The target is very short patch repair endonuclease, from bacteria.

Target sequence: MDKVSSTQRSWIMSRVRSQNSQAELVVRRLIYSMGFRYRLHRKDLPGKPDIVLARLKCVVFVNGCFWHQHRCKRGNRRPASNREYWIKKLQRNVSRDRLNIAKLKKQGWAVLVVWECQTAQRGGERLKRVVSKFLANRGQRPIKARP

Starting binder: SKGKAEAMAAYNSGKISDADLAYMMSVIQRFLDSGNSPDGITDSDLDFLFSYYQKLDKAIDASKALGTPEGDEMADEVEEVQNFAKKIYFTKSQ

This is the structural model for those sequences.
Amino acid sequence: MDKVSSTQRSWIMSRVRSQNSQAELVVRRLIYSMGFRYRLHRKDLPGKPDIVLARLKCVVFVNGCFWHQHRCKRGNRRPASNREYWIKKLQRNVSRDRLNIAKLKKQGWAVLVVWECQTAQRGGERLKRVVSKFLANRGQRPIKARP
Amino acid sequence: SKGKAEAMAAYNSGKISDADLAYMMSVIQRFLDSGNSPDGITDSDLDFLFSYYQKLDKAIDASKALGTPEGDEMADEVEEVQNFAKKIYFTKSQ
């Protein structure tokens, strides 16, 4: 094991992690201000949701529009080069996201996806209403659809 | 531990060299110094980032294939770096 490469990887990881998404912070602060408490770092759940409200059996994903192919201005961008490679990779990401959400719902979790562009909206009232409505339905189970 | 050694071997199958790491450090530093803008990123940097992304993809796939907690942890960590490389790439190439 080369100590030089280990030092280089640690430096890179440190810088990458210092760039945590502001969109996630906005959503976390909103949930907290509404009086709900949450946990982070639930590695055992499909898709490793950003925010877990275990008492309510709810998870929240905060997705970058670009990374997860949201149908908005940021998410509809197309790569200028290496297009075939990127299209295939992005389709794989979309399929993975859908699978993870399906697994969570089968386990009885309610799932909300908040897009980065929604956290940048002026005033934030629309995002507040979306999150509030989602949490207000906490603990309700789908009739007959639950396995 | 054996699980950590196996995870590192899976990472190494991506064949990311010390030179690749040094260049990635330079790219990251220039991106951050420019305030997360494309101004510090060149077209040659884009060619590197594409190649680097592909090497990380191999490392991620190999790490996941182990089916162990250590392999899954390695894949997650490498994916964080890969996502940042992708962020830089598409910031410039828009």

Every structure and binding outcome here is a computer prediction, and none has been measured in an experiment.

Is it true that Leu21Tyr and Leu32Gln would leave binding unaffected? No, predicted binding drops, so the starting design remains the baseline, the best design so far. Both changes lie in the binder's second helix. Tyr21 meets the target's Ser5, Gln8 and Arg9, as leucine did, and Gln32 stays against the target's Arg15 and Gln19. The contacts do not explain the loss, though these spots may prefer leucine's nonpolar surface.

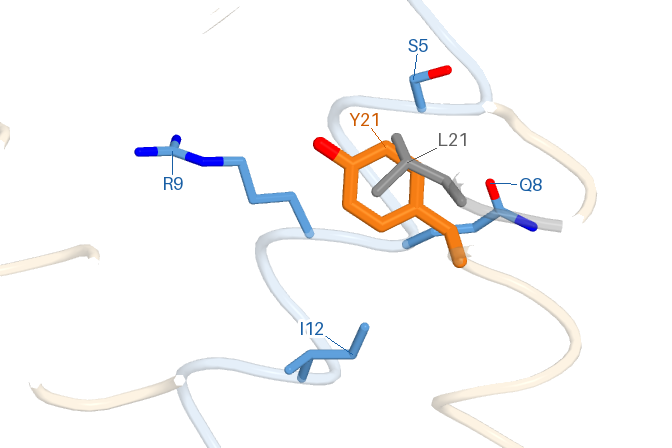
Leu21Tyr beside the target's Ser5, Gln8, Arg9 and Ile12, with the old side chain gray, the new one orange and target residues blue. Dashes in these pictures mark polar contacts in a single prediction; the text follows the consensus of the predictions, so the two can differ.

Do Phe84Glu and Lys86Phe, in the fourth helix, do anything to binding? Yes, they weaken it in the model, and neither is kept. Phe86 adds the target's Phe66 and Pro79 to the Trp67 and Trp86 that lysine touched. Glu84, however, loses the target's Gln19 and puts a charge where a ring covered the target's Val16. That mismatch could outweigh the added contact, or the new ring could crowd its neighbors.

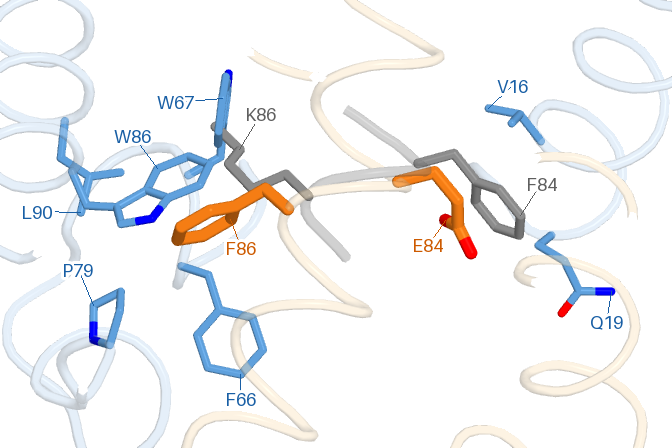
Lys86Phe and Phe84Glu with the target's Val16, Gln19, Phe66, Trp67, Pro79 and Trp86.

Are Asn36Gly and Asp57Asn a good idea or a bad one? A bad one, as predicted affinity falls, and the baseline stands. Glycine in the binder's loop cannot make Asn36's hydrogen bond to the target's Gln19. In the third helix, neutral Asn57 gives up the salt bridge to the target's Lys89 and only grazes its Tyr85. Either loss could be responsible.

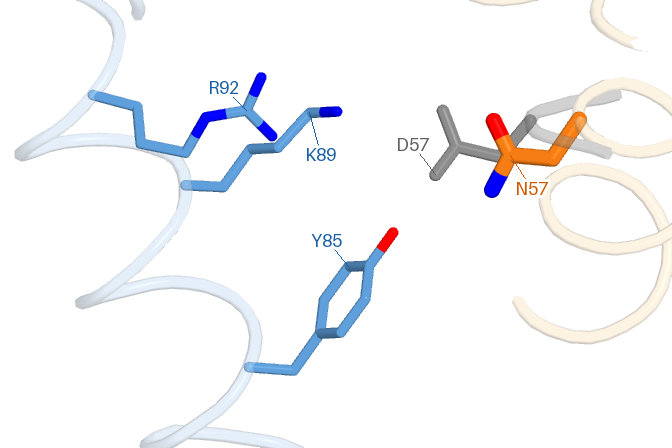
Asp57Asn near the target's Tyr85, Lys89 and Arg92.

Where do Lys87Ile and Tyr89Ile belong: stronger binder, weaker binder or no change? Much weaker, by prediction, and both are discarded. The model cannot place this variant reliably, so only the old contacts offer clues. In the fourth helix, Lys87 merely brushed the target's Trp67, whereas Tyr89 lay against the target's Trp86 and hydrogen-bonded to its Ser81 and Asn82. Isoleucine has neither ring nor hydroxyl, making the tyrosine the likelier loss.

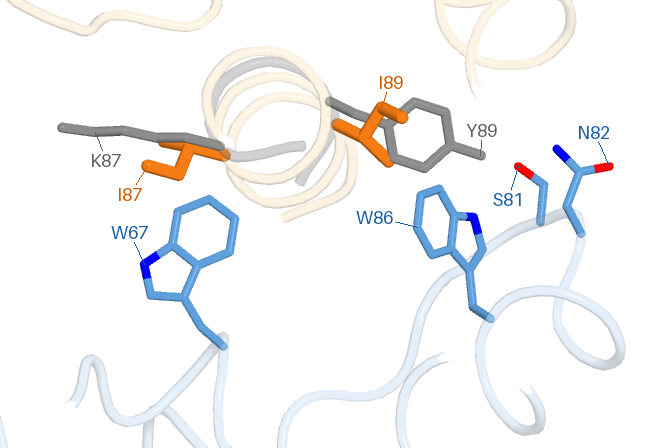
Tyr89Ile and Lys87Ile, overlaid on the earlier design's pose, with the target's Trp67, Ser81, Asn82 and Trp86.

Is there any binding benefit from Tyr53Phe and Lys86Met? Yes, a predicted benefit, and this pair becomes the baseline. Phe53, in the third helix, stays against the target's Tyr85 and Trp86 but leaves its Lys89. Met86 keeps the target's Trp67 and Trp86 and now reaches that lysine. Shedding a hydroxyl and a charge plausibly suits this aromatic patch, although the credit cannot be divided.

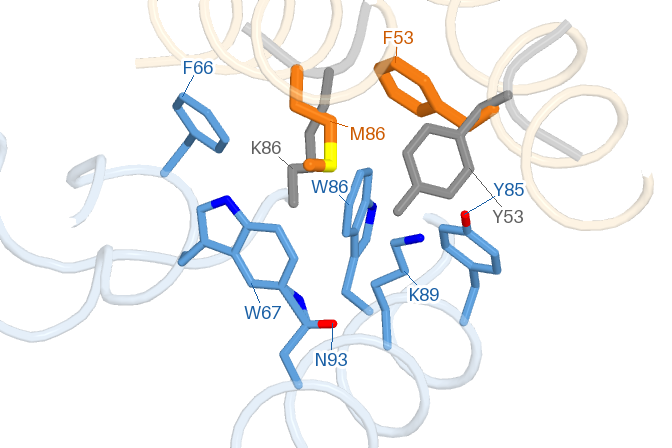
Lys86Met and Tyr53Phe among the target's Phe66, Trp67, Tyr85, Trp86 and Lys89.

Would Asp57Tyr and Glu80Asp leave binding as it is? No, modelled binding falls sharply, and the baseline holds. Tyr57 rests against the target's Tyr85 but forfeits aspartate's hydrogen bond to it and the salt bridge to the target's Lys89. In the fourth helix, Glu80 lay along the target's Met13 and paired with its Arg17, while the shorter Asp80 hardly reaches either. The whole binder shifts, perhaps because it loses anchors on separate helices.

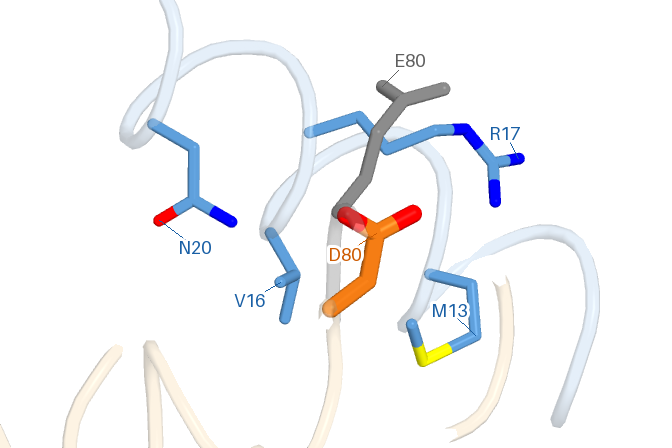
Glu80Asp facing the target's Met13, Val16, Arg17 and Asn20.

Do Phe84Tyr and Gln94Thr affect binding at all? Not really; the prediction is about level, so the baseline is retained. Tyr84 still covers the target's Val16 and also reaches its Gln19, suggesting that a large ring here can carry a hydroxyl. At the binder's tip, Gln94 only skimmed the target's Arg77, so little seems lost when threonine makes no lasting contact.

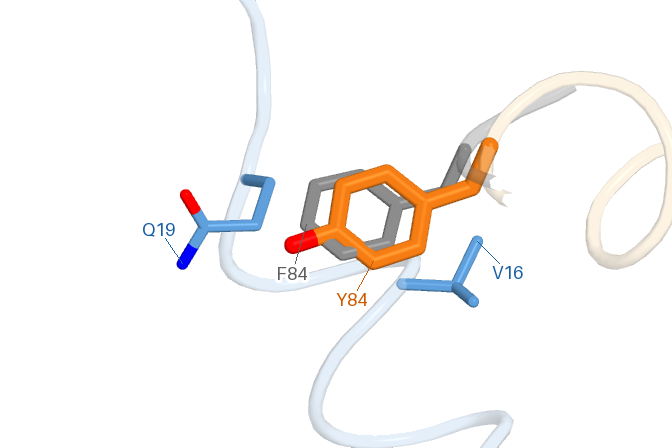
Phe84Tyr beside the target's Val16 and Gln19.

Good idea or bad idea: Ile60Lys with Val78Leu? Good idea, since computed affinity rises, and both join the baseline. Neither original residue had a lasting hold on the target. Leu78, in the fourth helix, still has none, and Lys60, in the third, brings positive charge near the target's Lys89 and Arg96, which should repel it. The gain may be indirect, as the binder's Phe53 and Glu79 now meet the target's Trp67.

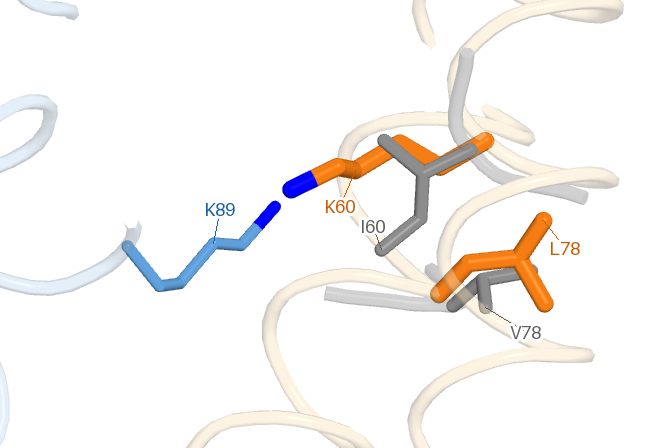
Ile60Lys and Val78Leu, shown with the target's Lys89.

Which bin fits Met8Tyr and Glu77Ile: stronger, weaker or unchanged? Weaker, the model says, and they are set aside. In the first helix, Tyr8 only grazes the target's Arg9, which methionine lay against. In the fourth, Ile77 keeps contact with the target's Met13 but cannot form glutamate's salt bridge to the target's Arg17. Losing that charge pair is a plausible cost.

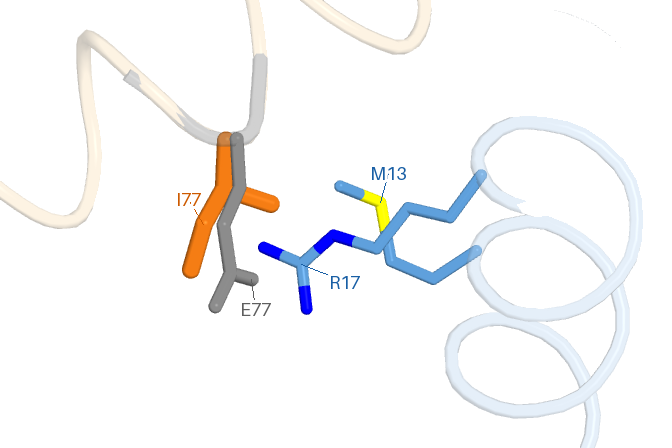
Glu77Ile near the target's Met13 and Arg17.

Does binding gain anything from Leu21Thr and Phe84His? No, they are a predicted liability and are not kept. The small Thr21 touches only the target's Gln8, letting go of its Ser5 and Arg9. His84 retains the target's Val16 and Gln19, but with a smaller, more polar ring. Together with the first round, this hints that leucine's size and nonpolar character suit position 21.

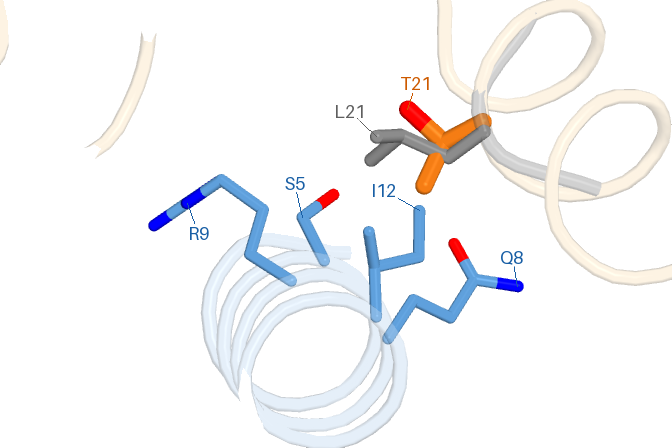
Leu21Thr with the target's Ser5, Gln8, Arg9 and Ile12.

Is it true that Met25Asn and Glu80Met would make no difference? No, binding is predicted to rise, and the baseline takes both. In the second helix, Met25 simply lay against the target's Gln8, Trp11 and Ile12. Asn25 stays against Trp11 and Ile12 while hydrogen-bonding to the backbone of Gln8 and Ile12, something an amide does well. Met80 loses the salt bridge to the target's Arg17 but still lies along that residue and Met13, and the binder's Glu77 still offers the arginine an acid. Either change may contribute.

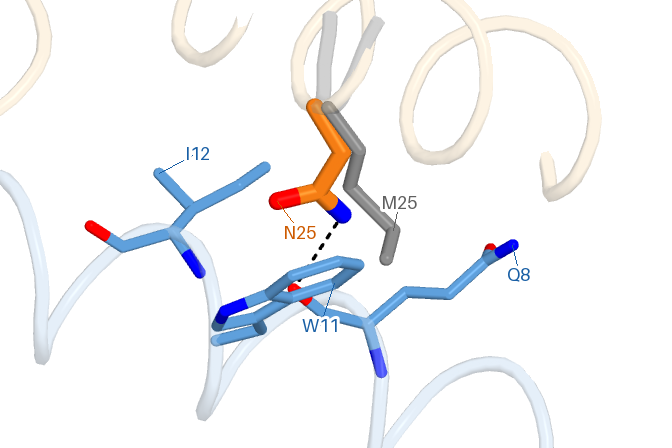
Met25Asn against the target's Gln8, Trp11 and Ile12.

Do Glu77Phe and Glu79Asp do anything to binding? Yes, they greatly weaken it in the prediction, and both are dropped. Phe77 touches the target's Met13 but leaves its Arg17 without that acid. Also in the fourth helix, Glu79 lay against the target's Trp67 and formed a salt bridge with its Arg96; the shorter Asp79 only just reaches the arginine. Losing these charge pairs together may account for the size of the drop.

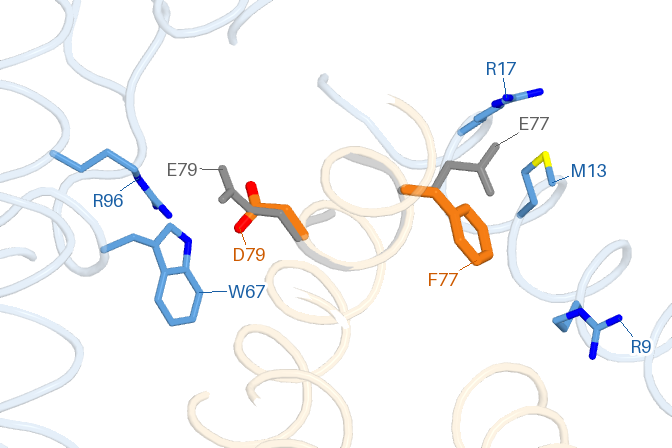
Glu77Phe and Glu79Asp with the target's Arg9, Met13, Arg17, Trp67 and Arg96.

Is pairing Glu79Asp with Phe90Asn a good idea or a bad one? Bad, with a large fall in predicted affinity, so the baseline stays. Asp79 keeps the salt bridge to the target's Arg96 this time but loses its Trp67. Near the end of the fourth helix, Phe90 nestled among the target's Phe66, Pro79, Trp86 and Leu90, whereas Asn90 reaches only Phe66. A small polar group probably leaves this hydrophobic pocket underfilled.

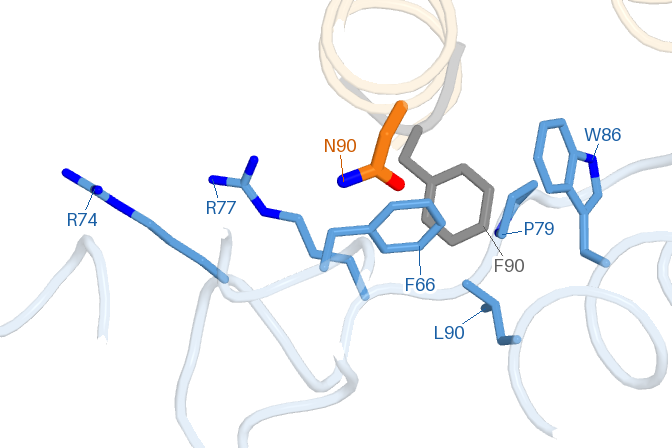
Phe90Asn among the target's Phe66, Arg77, Pro79, Trp86 and Leu90.

How would you sort Glu77Lys and Met80Phe: stronger, weaker or no change? They are computed to bind more weakly and go no further. Phe80 meets the target's Met13 and Arg17, as methionine did. Lys77 also touches Met13, but replaces the acid that paired with Arg17 with a positive charge. Isoleucine, phenylalanine and lysine at 77 have each lost that bridge, which points to the glutamate, though each came with another change.

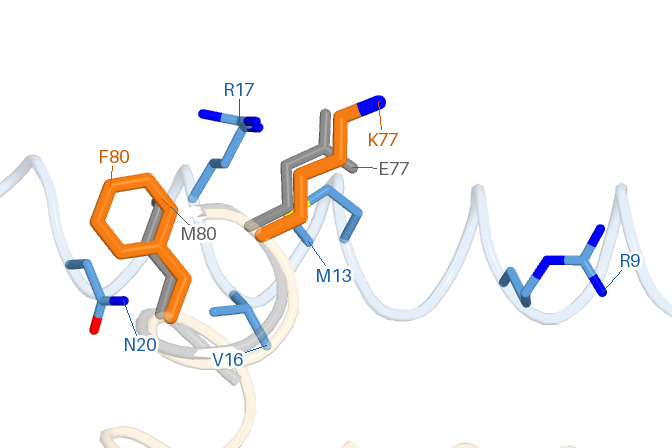
Met80Phe and Glu77Lys facing the target's Arg9, Met13, Val16 and Arg17.

Is there any benefit from Phe53Met and Met86Ala? No benefit and no real harm is predicted, so the baseline is unchanged. Met53 preserves phenylalanine's contacts with the target's Trp67, Tyr85, Trp86 and Lys89. Ala86 loses the target's Leu90 but still meets its Phe66, Trp67 and Trp86. This part of the patch seems to accept nonpolar side chains of different shapes.

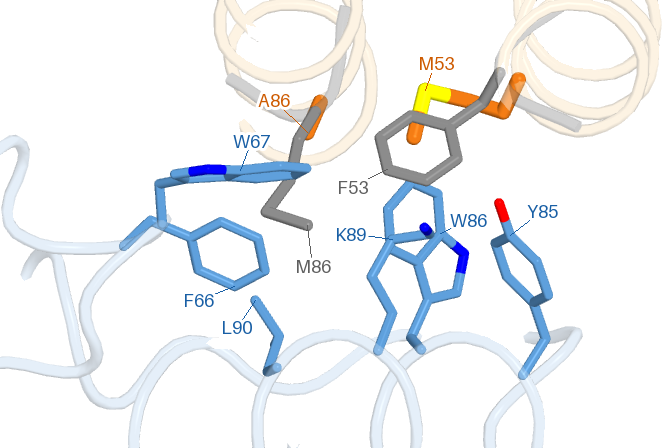
Phe53Met and Met86Ala with the target's Phe66, Trp67, Tyr85, Trp86, Lys89 and Leu90.

Would Asn25Tyr and Ile28Glu leave binding untouched? No, modelled binding drops steeply, and neither survives. Tyr25 loses the hydrogen bonds to the target's backbone and touches only its Trp11. One helical turn along, Glu28 gains a salt bridge to the target's Arg15 but gives up isoleucine's contact with its Ile12. The binder's Met24 loses Ile12 too, so the new charge pair apparently cannot make up for uncovering this hydrophobic residue.

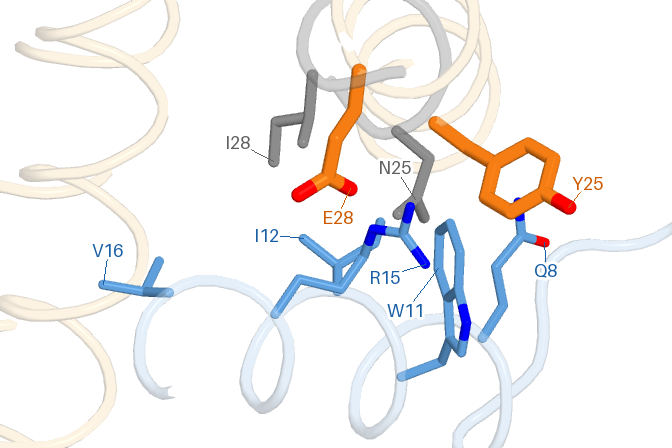
Asn25Tyr and Ile28Glu beside the target's Gln8, Trp11, Ile12 and Arg15.

Do Lys60Arg and Glu79Asp matter for binding? Yes, they are expected to weaken it, and the baseline remains. Arg60, like lysine, sits near the target's positive Lys89 and Arg96, and Asp79 here keeps both the target's Trp67 and the bridge to Arg96. These contacts give no clear reason, but the binder's Phe53 pulls away from the target's Trp67, Tyr85 and Lys89. It also lost Trp67 in the other rounds with Asp79, so the shorter acid may unsettle this region.

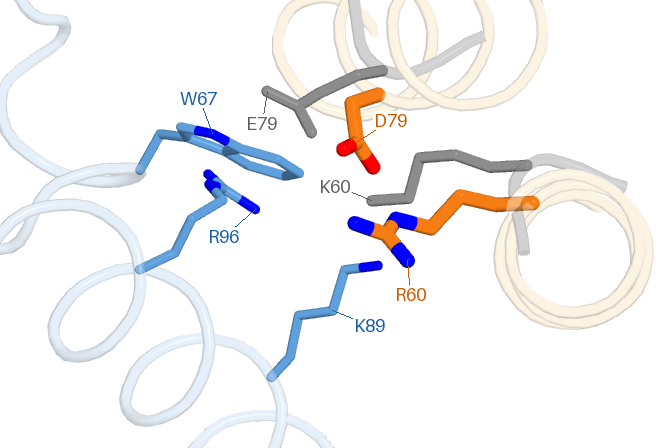
Glu79Asp and Lys60Arg near the target's Trp67, Lys89 and Arg96.

Are Gln29Asn and Met80Glu a good idea or a bad one? A bad one, for predicted affinity declines, and they are left out. In the second helix, Asn29 keeps glutamine's hydrogen bond to the target's Arg15. Glu80 touches the target's Met13 and restores a salt bridge to its Arg17, yet the pair still fares worse. Methionine's flexible, nonpolar chain may suit this spot better, although shortening residue 29 could also be the cause.

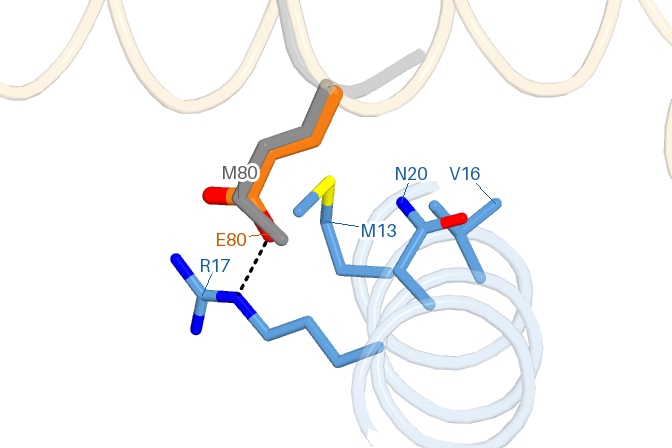
Met80Glu with the target's Met13, Val16, Arg17 and Asn20.

The best design overall is the baseline reached in round eleven, carrying Met25Asn, Tyr53Phe, Ile60Lys, Val78Leu, Glu80Met and Lys86Met. It is predicted to bind far better than the start, with a confidently modelled interface.

Final binder: SKGKAEAMAAYNSGKISDADLAYMNSVIQRFLDSGNSPDGITDSDLDFLFSYFQKLDKAKDASKALGTPEGDEMADELEMVQNFAMKIYFTKSQ

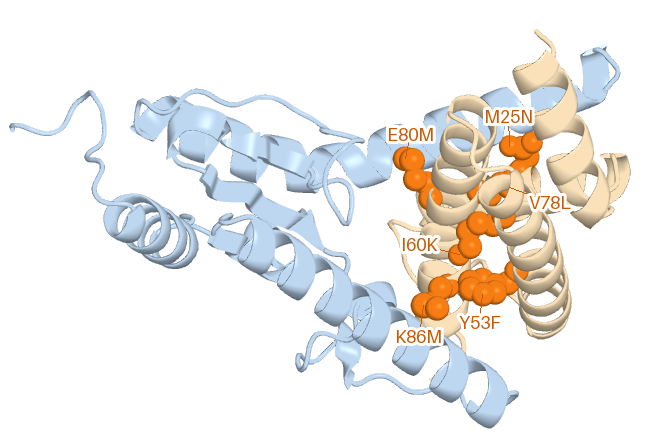
The whole final complex, with the target pale blue, the binder pale orange and side chains that differ from the start as orange spheres.

What does this target want? Changes came in pairs, so preferences at single positions are inferences. Along the target's helix from Ser5 to Gln19, the predictions favor nonpolar binder residues: leucine at 21, isoleucine at 28, methionine at 80, and phenylalanine or tyrosine at 84. They also favor asparagine at 25, where it can hydrogen-bond to the target's backbone.

At the target's aromatic patch of Phe66, Trp67, Tyr85 and Trp86, the predictions favor binder Tyr89 for its ring and hydrogen bonds, and binder Phe90 to fill the pocket. Binder position 53 takes phenylalanine or methionine, and 86 takes methionine or alanine. Around these, the favored binder acids are Asp57, Glu77 and Glu79, facing the target's Lys89, Arg17 and Arg96 respectively. Binder Lys60 and Leu78 are favored together, for reasons that remain unclear.

The predictions argue against removing those acids, shortening the glutamates, replacing binder Tyr89, or putting small polar or charged groups where the binder covers hydrophobic surface, even when doing so adds a salt bridge.